# Reading a nanobody interface on a GMC oxidoreductase

A helix-borne tyrosine, touched by several side chains of the starting nanobody, is the landmark of this site on the target, a GMC oxidoreductase from Burkholderiaceae (possibly a single domain of it).

Target sequence: MVQVMYLGVEGVLFENRPTNVRFQRPQLGTLHLKPLPLLTTISRLIAGQPDLSVVLNSRLIADYGYRSIINMLPEPIARNTIGATIPGNRVHRRDATTSRADLLRADIRRRCPNHLVIVDASSYAIPYEYLPMAVHVNTVHPRATAAFADRILNLLYATAEMNDSETGLSA

Starting nanobody: QLQLVESGGGLVQAGGSMRLSCAASGSIDVYLMGWHRQAPGKQRELVALIIGSHTNYDDSVKGRFTISRDNTKNTVYLQMNSLKVEDTAVYYCARVRIMSGRADYWGQGTQVTVSS

All structures and binding outcomes here are computational estimates, and none has been measured. Numbering runs sequentially along each chain rather than by an antibody scheme. Mutated residues belong to the binder, and the residues they contact belong to the target. Each round modifies the incumbent, the best design so far.

## Round 1

G52 in CDR2 only grazes target D150. After G to A at position 52, how well does this binder bind?

Prediction: Probably better than before, and the variant becomes the incumbent. A52 rests against D150, although binder S53 loses its hydrogen bonds to that residue. The added methyl may fill a small gap.

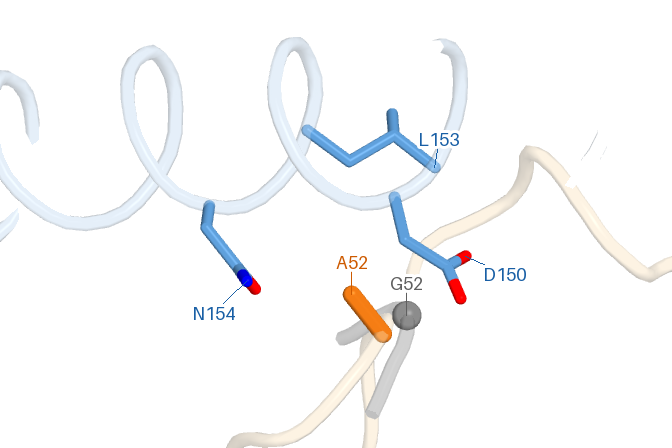
G to A at position 52, with the old residue gray, the new one orange, and target D150, L153 and N154 blue. The close-ups each come from a single predicted structure, whose polar contacts are dashed; the text follows the consensus of the predictions, so the two can differ.

## Round 2

V96 in CDR3 has no stable contact with the target. Would you expect V to Q at position 96 to help the binder engage?

Prediction: Yes, it should help greatly, and the mutation is kept. Q96 merely brushes S170, but binder Y31 now lies against R44 and hydrogen-bonds to its backbone. The benefit may be indirect, arising from how the loops sit.

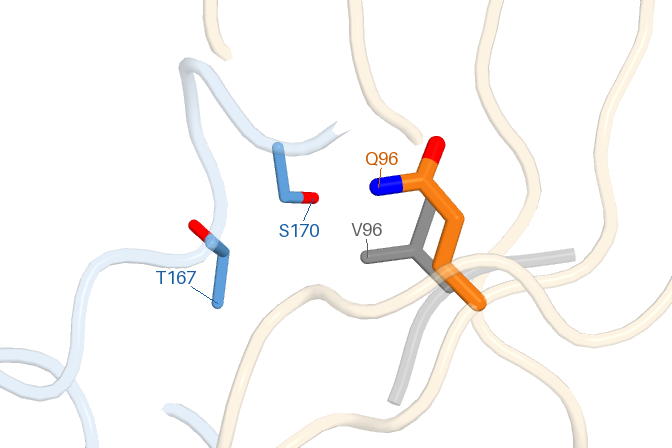
V to Q at position 96, with target T167 and S170.

## Round 3

V30 in CDR1 contacts R44, L45 and L153, while A52 meets D150 and L153. Do V to F at position 30 and A to V at position 52 leave affinity intact?

Prediction: No, computed affinity drops sharply. F30 additionally reaches T41, A149 and Q49, and V52 keeps the same partners, but binder Y31 loses R44. Either larger side chain might crowd the interface.

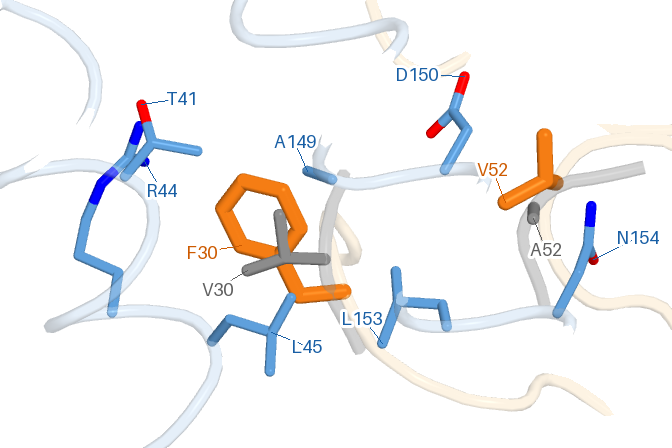
V to F at position 30 and A to V at position 52, with target R44, L45, D150 and L153.

## Round 4

D29 forms a salt bridge with R44, and M99 lies against Q3. After D to S at position 29 and M to R at position 99, is this a worse binder than the incumbent?

Prediction: Yes, it is expected to bind far worse. S29 only skims R44 and L153, and R99 contacts M1. Losing the salt bridge is a plausible cause, though either mutation could contribute.

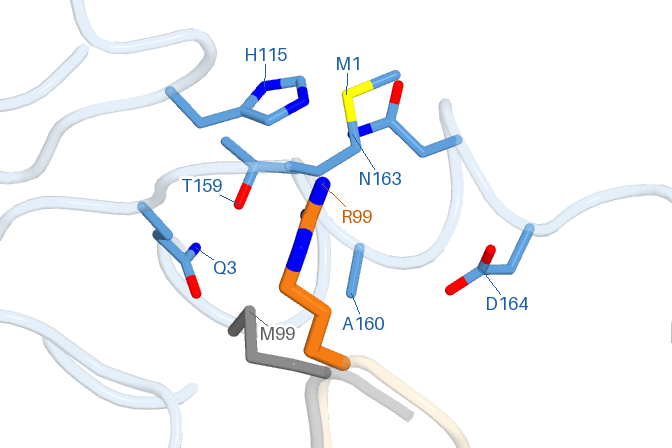
M to R at position 99, with target M1, Q3 and A160.

## Round 5

D to E at position 29 lengthens the acid paired with R44. Does binding get worse or better?

Prediction: Much worse, most likely. E29 makes no salt bridge and only grazes L153, while binder Y31 stops packing against R44. Charge alone seems insufficient without aspartate's shorter reach.

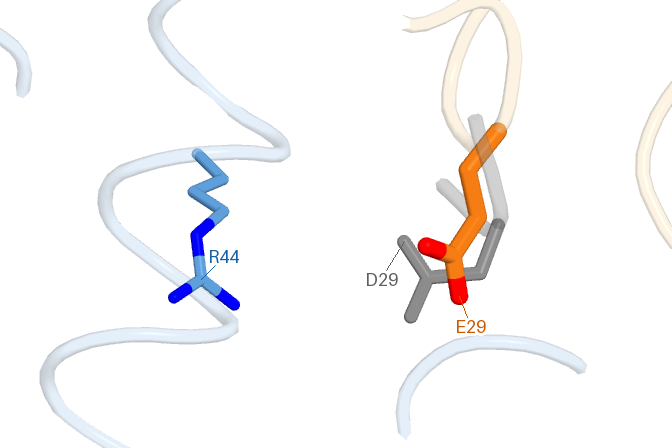
D to E at position 29, with target R44.

## Round 6

Binder I51 contacts L153 and Y157, while H54 touches Y157 and hydrogen-bonds to N154. Relative to the incumbent, would I to V at position 51 and H to S at position 54 raise or lower binding?

Prediction: Raise it, most likely, and both are carried forward. The new residues keep those partners and the hydrogen bond. Smaller side chains may fit the helix more easily, but neither mutation can be credited alone.

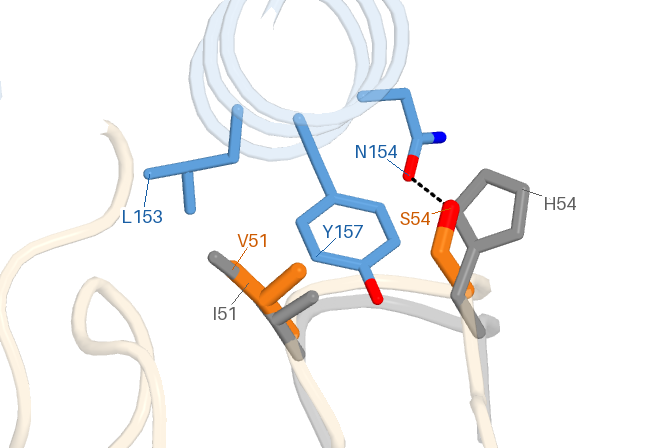
I to V at position 51 and H to S at position 54, with target L153, N154 and Y157.

## Round 7

A52 sits against D150 and L153. After A to T at position 52, how well does the nanobody bind?

Prediction: Probably far less well than before. T52 adds a hydrogen bond to N154, yet binder V30 loses L153 and Y31 loses R44. A branched side chain here may disturb the seating of CDR1.

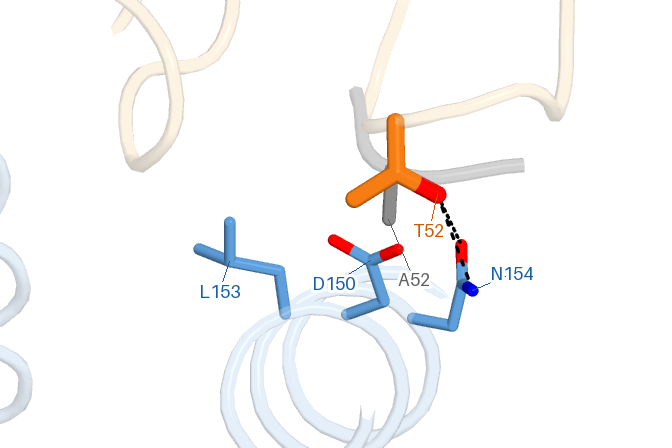
A to T at position 52, with target D150, L153 and N154.

## Round 8

Y31 rests on R44 and G48 and hydrogen-bonds to the R44 backbone, while S100 brushes target D51. Would you expect Y to D at position 31 and S to Y at position 100 to help engagement?

Prediction: No, they should hinder it severely. The binder shifts, D31 finds no lasting partner, and the Y100 backbone hydrogen-bonds to D164. Removing the ring at 31 may be costly, though this pair cannot establish that.

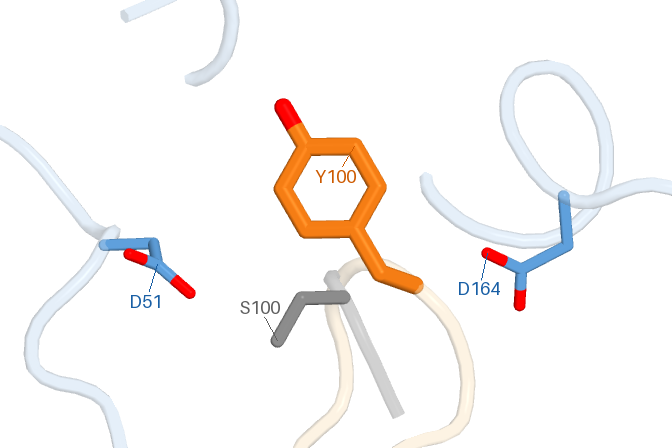
S to Y at position 100, with target D51 and D164.

## Round 9

I98 nestles among Q49, L156 and Y157, its backbone hydrogen-bonded to Q49, while M99 contacts M1, Q3 and A160. Do I to L at position 98 and M to R at position 99 leave affinity intact?

Prediction: No, modelled affinity falls steeply. L98 keeps its partners and adds A160, whereas R99 holds only M1, bonding to its backbone. The binder moves and its Y31 loses R44, suggesting that CDR3 changes can unsettle CDR1.

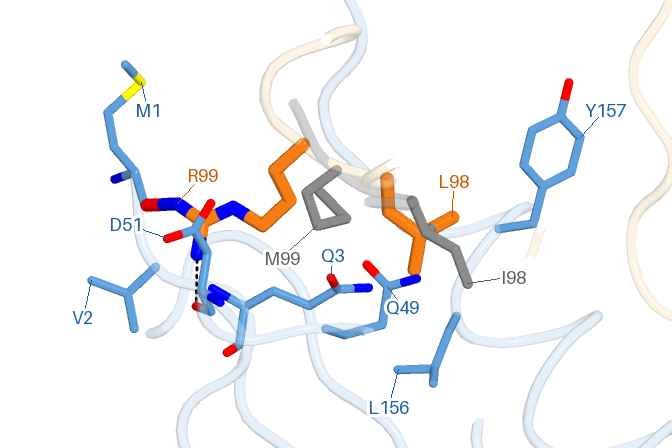
I to L at position 98 and M to R at position 99, with target M1, Q3, Q49, L156 and Y157.

## Round 10

S27 lightly touches R44, and I98 contacts Q49, L156 and Y157. After S to E at position 27 and I to V at position 98, is this binder worse than the incumbent?

Prediction: Yes, it likely binds much worse. In a shifted pose, E27 forms a salt bridge with R44, binder Y31 loses that arginine, and V98 only skims A160. The new ion pair apparently cannot offset the lost packing.

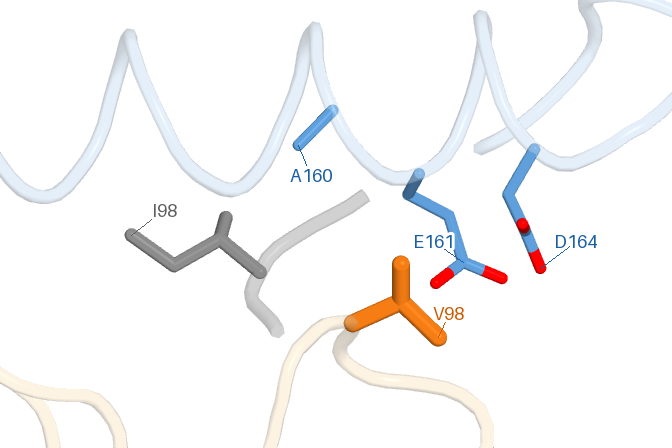
I to V at position 98, with the old binder laid onto the new pose beside target A160, E161 and D164.

## Round 11

Y to N at position 31 replaces the ring lying against R44 and G48. Does binding get worse or better with this variant?

Prediction: Far worse, most likely. N31 contacts L153 instead, and the hydrogen bond to the R44 backbone disappears. A short amide probably cannot cover the surface that tyrosine does.

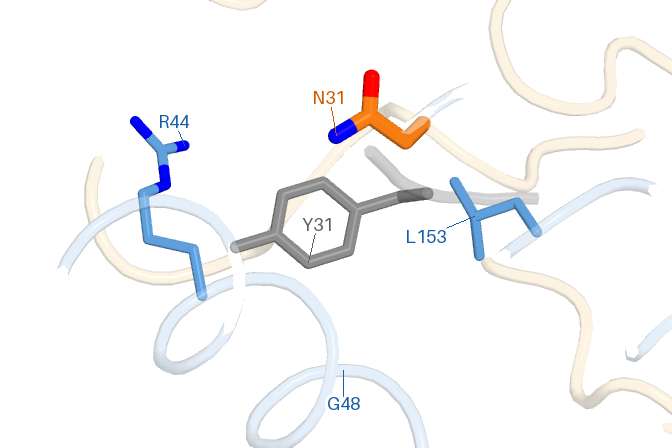
Y to N at position 31, with target R44, G48 and L153.

## Round 12

V30 is tucked against R44, L45 and L153. Relative to the incumbent, would V to D at position 30 raise or lower binding?

Prediction: Lower it greatly, most likely. The binder shifts and D30 forms a salt bridge with R44, which binder D29 and Y31 both lose. D30 still touches L45 and L153, probably poor neighbours for a charge.

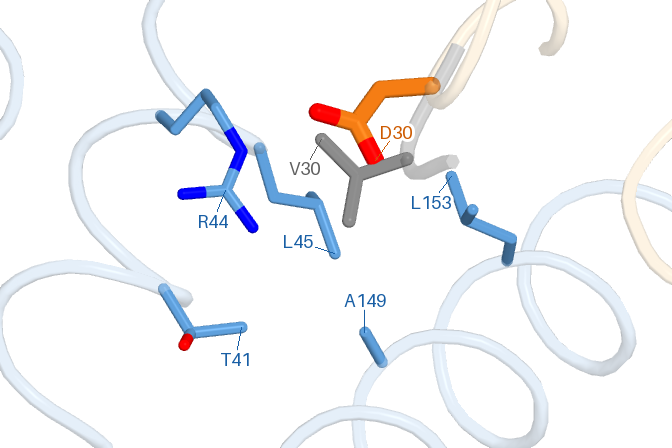
V to D at position 30, with target R44, L45 and L153.

## Round 13

Binder V51 leans on L153 and Y157. After V to F at position 51, how well does this design bind?

Prediction: Probably much less well than before. F51 adds contact with N154, but the pose changes, separating binder V30 from L153 and Y31 from R44. The ring seems too bulky here.

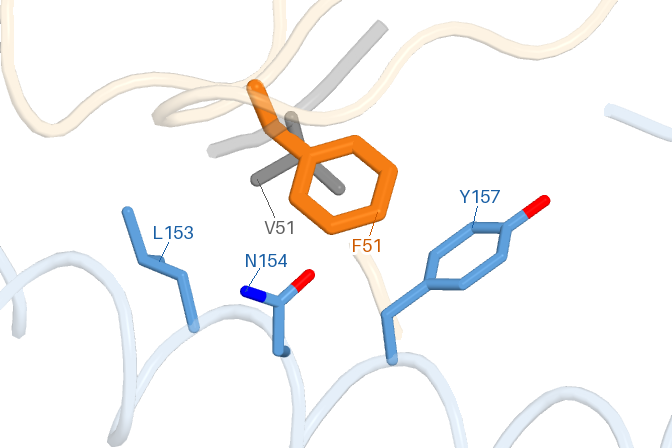
V to F at position 51, with target L153, N154 and Y157.

## Round 14

I98 fits against Q49, L156 and Y157. Would you expect I to L at position 98, on its own, to help engagement?

Prediction: No, it should hinder engagement greatly. L98 retains the same contacts, so these do not explain the result. Elsewhere, binder Y31 loses R44 and N56 loses its hydrogen bond to Y157, hinting that branching at 98 affects the wider fit.

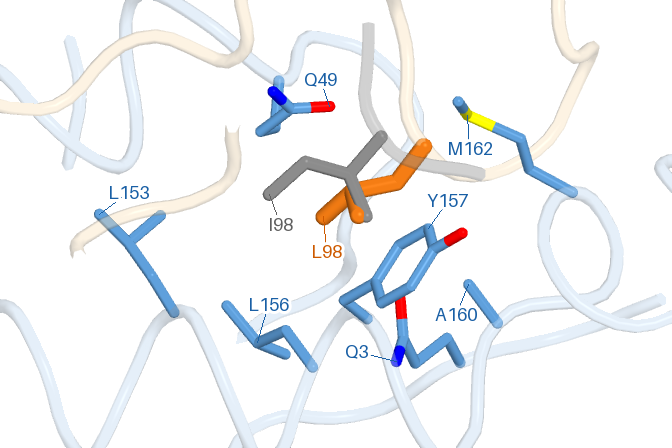
I to L at position 98, with target Q49, L156 and Y157.

## Round 15

I to Y at position 98 puts an aromatic ring in place of the side chain touching Q49, L156 and Y157. Does it leave affinity intact?

Prediction: No, predicted affinity drops heavily. The binder repositions, its Y31 loses R44, and Y98 has no consistent partner. The ring probably exceeds the space that isoleucine fills.

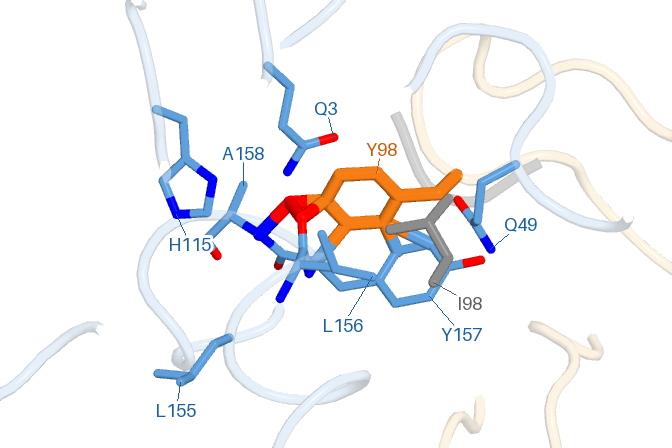
I to Y at position 98, with target Q49, L156 and Y157.

## Round 16

Q96 makes only glancing contact with Q49. After Q to V at position 96, is this binder worse than the incumbent?

Prediction: Yes, it should bind far worse. V96 also grazes Q49, but binder V30 loses L153 and Y31 loses R44. This mirrors round 2 and supports an indirect role for glutamine.

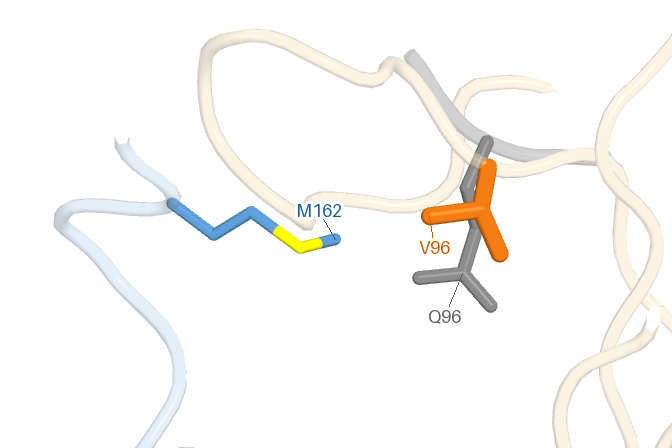
Q to V at position 96, with target M162.

## Round 17

V30 contacts R44, L45 and L153, while N56 hydrogen-bonds to Y157 and E161. Does binding get worse or better with V to K at position 30 and N to I at position 56?

Prediction: Much worse, most likely. No reliable arrangement of the complex emerges, so the new contacts are unknown. Lysine might repel R44, and an isoleucine side chain cannot form asparagine's hydrogen bonds.

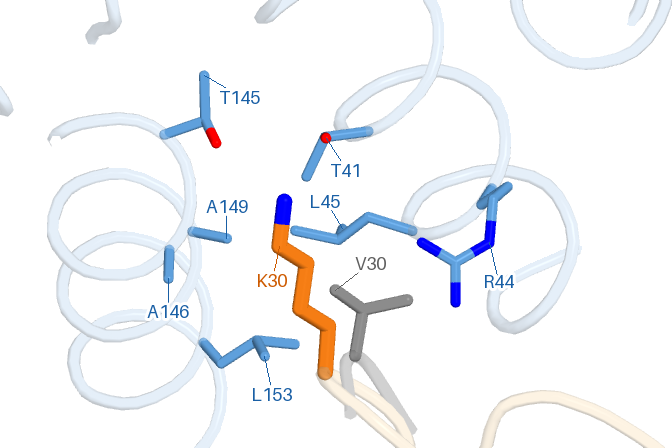
V to K at position 30, with the variant laid onto the earlier design's pose beside target R44, L45 and L153.

## Round 18

Binder V51 offers a nonpolar surface to L153 and Y157. Relative to the incumbent, would V to N at position 51 raise or lower binding?

Prediction: Lower it sharply, most likely. The binder cannot be placed with confidence, leaving no contacts to interpret. A polar amide plausibly suits this hydrophobic patch poorly.

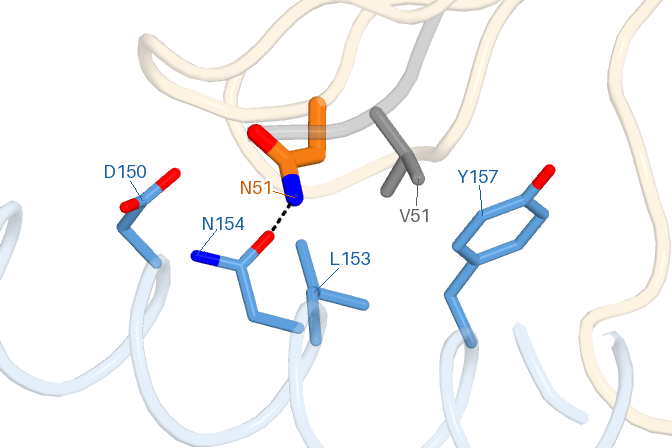
V to N at position 51, with target L153, N154 and Y157.

## What this target wants

The best design comes from round 6. It carries V51, A52, S54 and Q96, has a confidently modelled interface, and is predicted to bind far better than the start.

Final sequence: QLQLVESGGGLVQAGGSMRLSCAASGSIDVYLMGWHRQAPGKQRELVALIVASSTNYDDSVKGRFTISRDNTKNTVYLQMNSLKVEDTAVYYCARQRIMSGRADYWGQGTQVTVSS

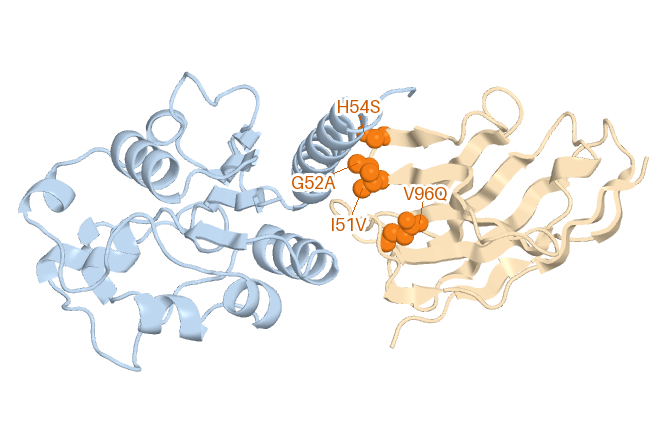
The final complex, with the target pale blue, the binder pale orange, and side chains that differ from the start as orange spheres.

Around target R44, the predictions favor a CDR1 with aspartate at 29 for the salt bridge, compact nonpolar valine at 30, and tyrosine at 31 for packing and a hydrogen bond to the target backbone. Along the helix bearing L153, N154 and Y157, they favor a modest hydrophobic residue at 51 and alanine at 52, with polar S53, S54 and N56 supplying hydrogen bonds. In CDR3, they favor glutamine at 96, apparently as indirect support, and specifically isoleucine at 98. Methionine stays at 99, though it is never varied alone.

The predictions argue against extra bulk at 51, 52 or 98, charge at 30, and a polar residue at 51. Even conservative swaps can be costly at 29 and 98, and a new hydrogen bond or salt bridge appears to be a poor trade when binder Y31 loses its hold on target R44.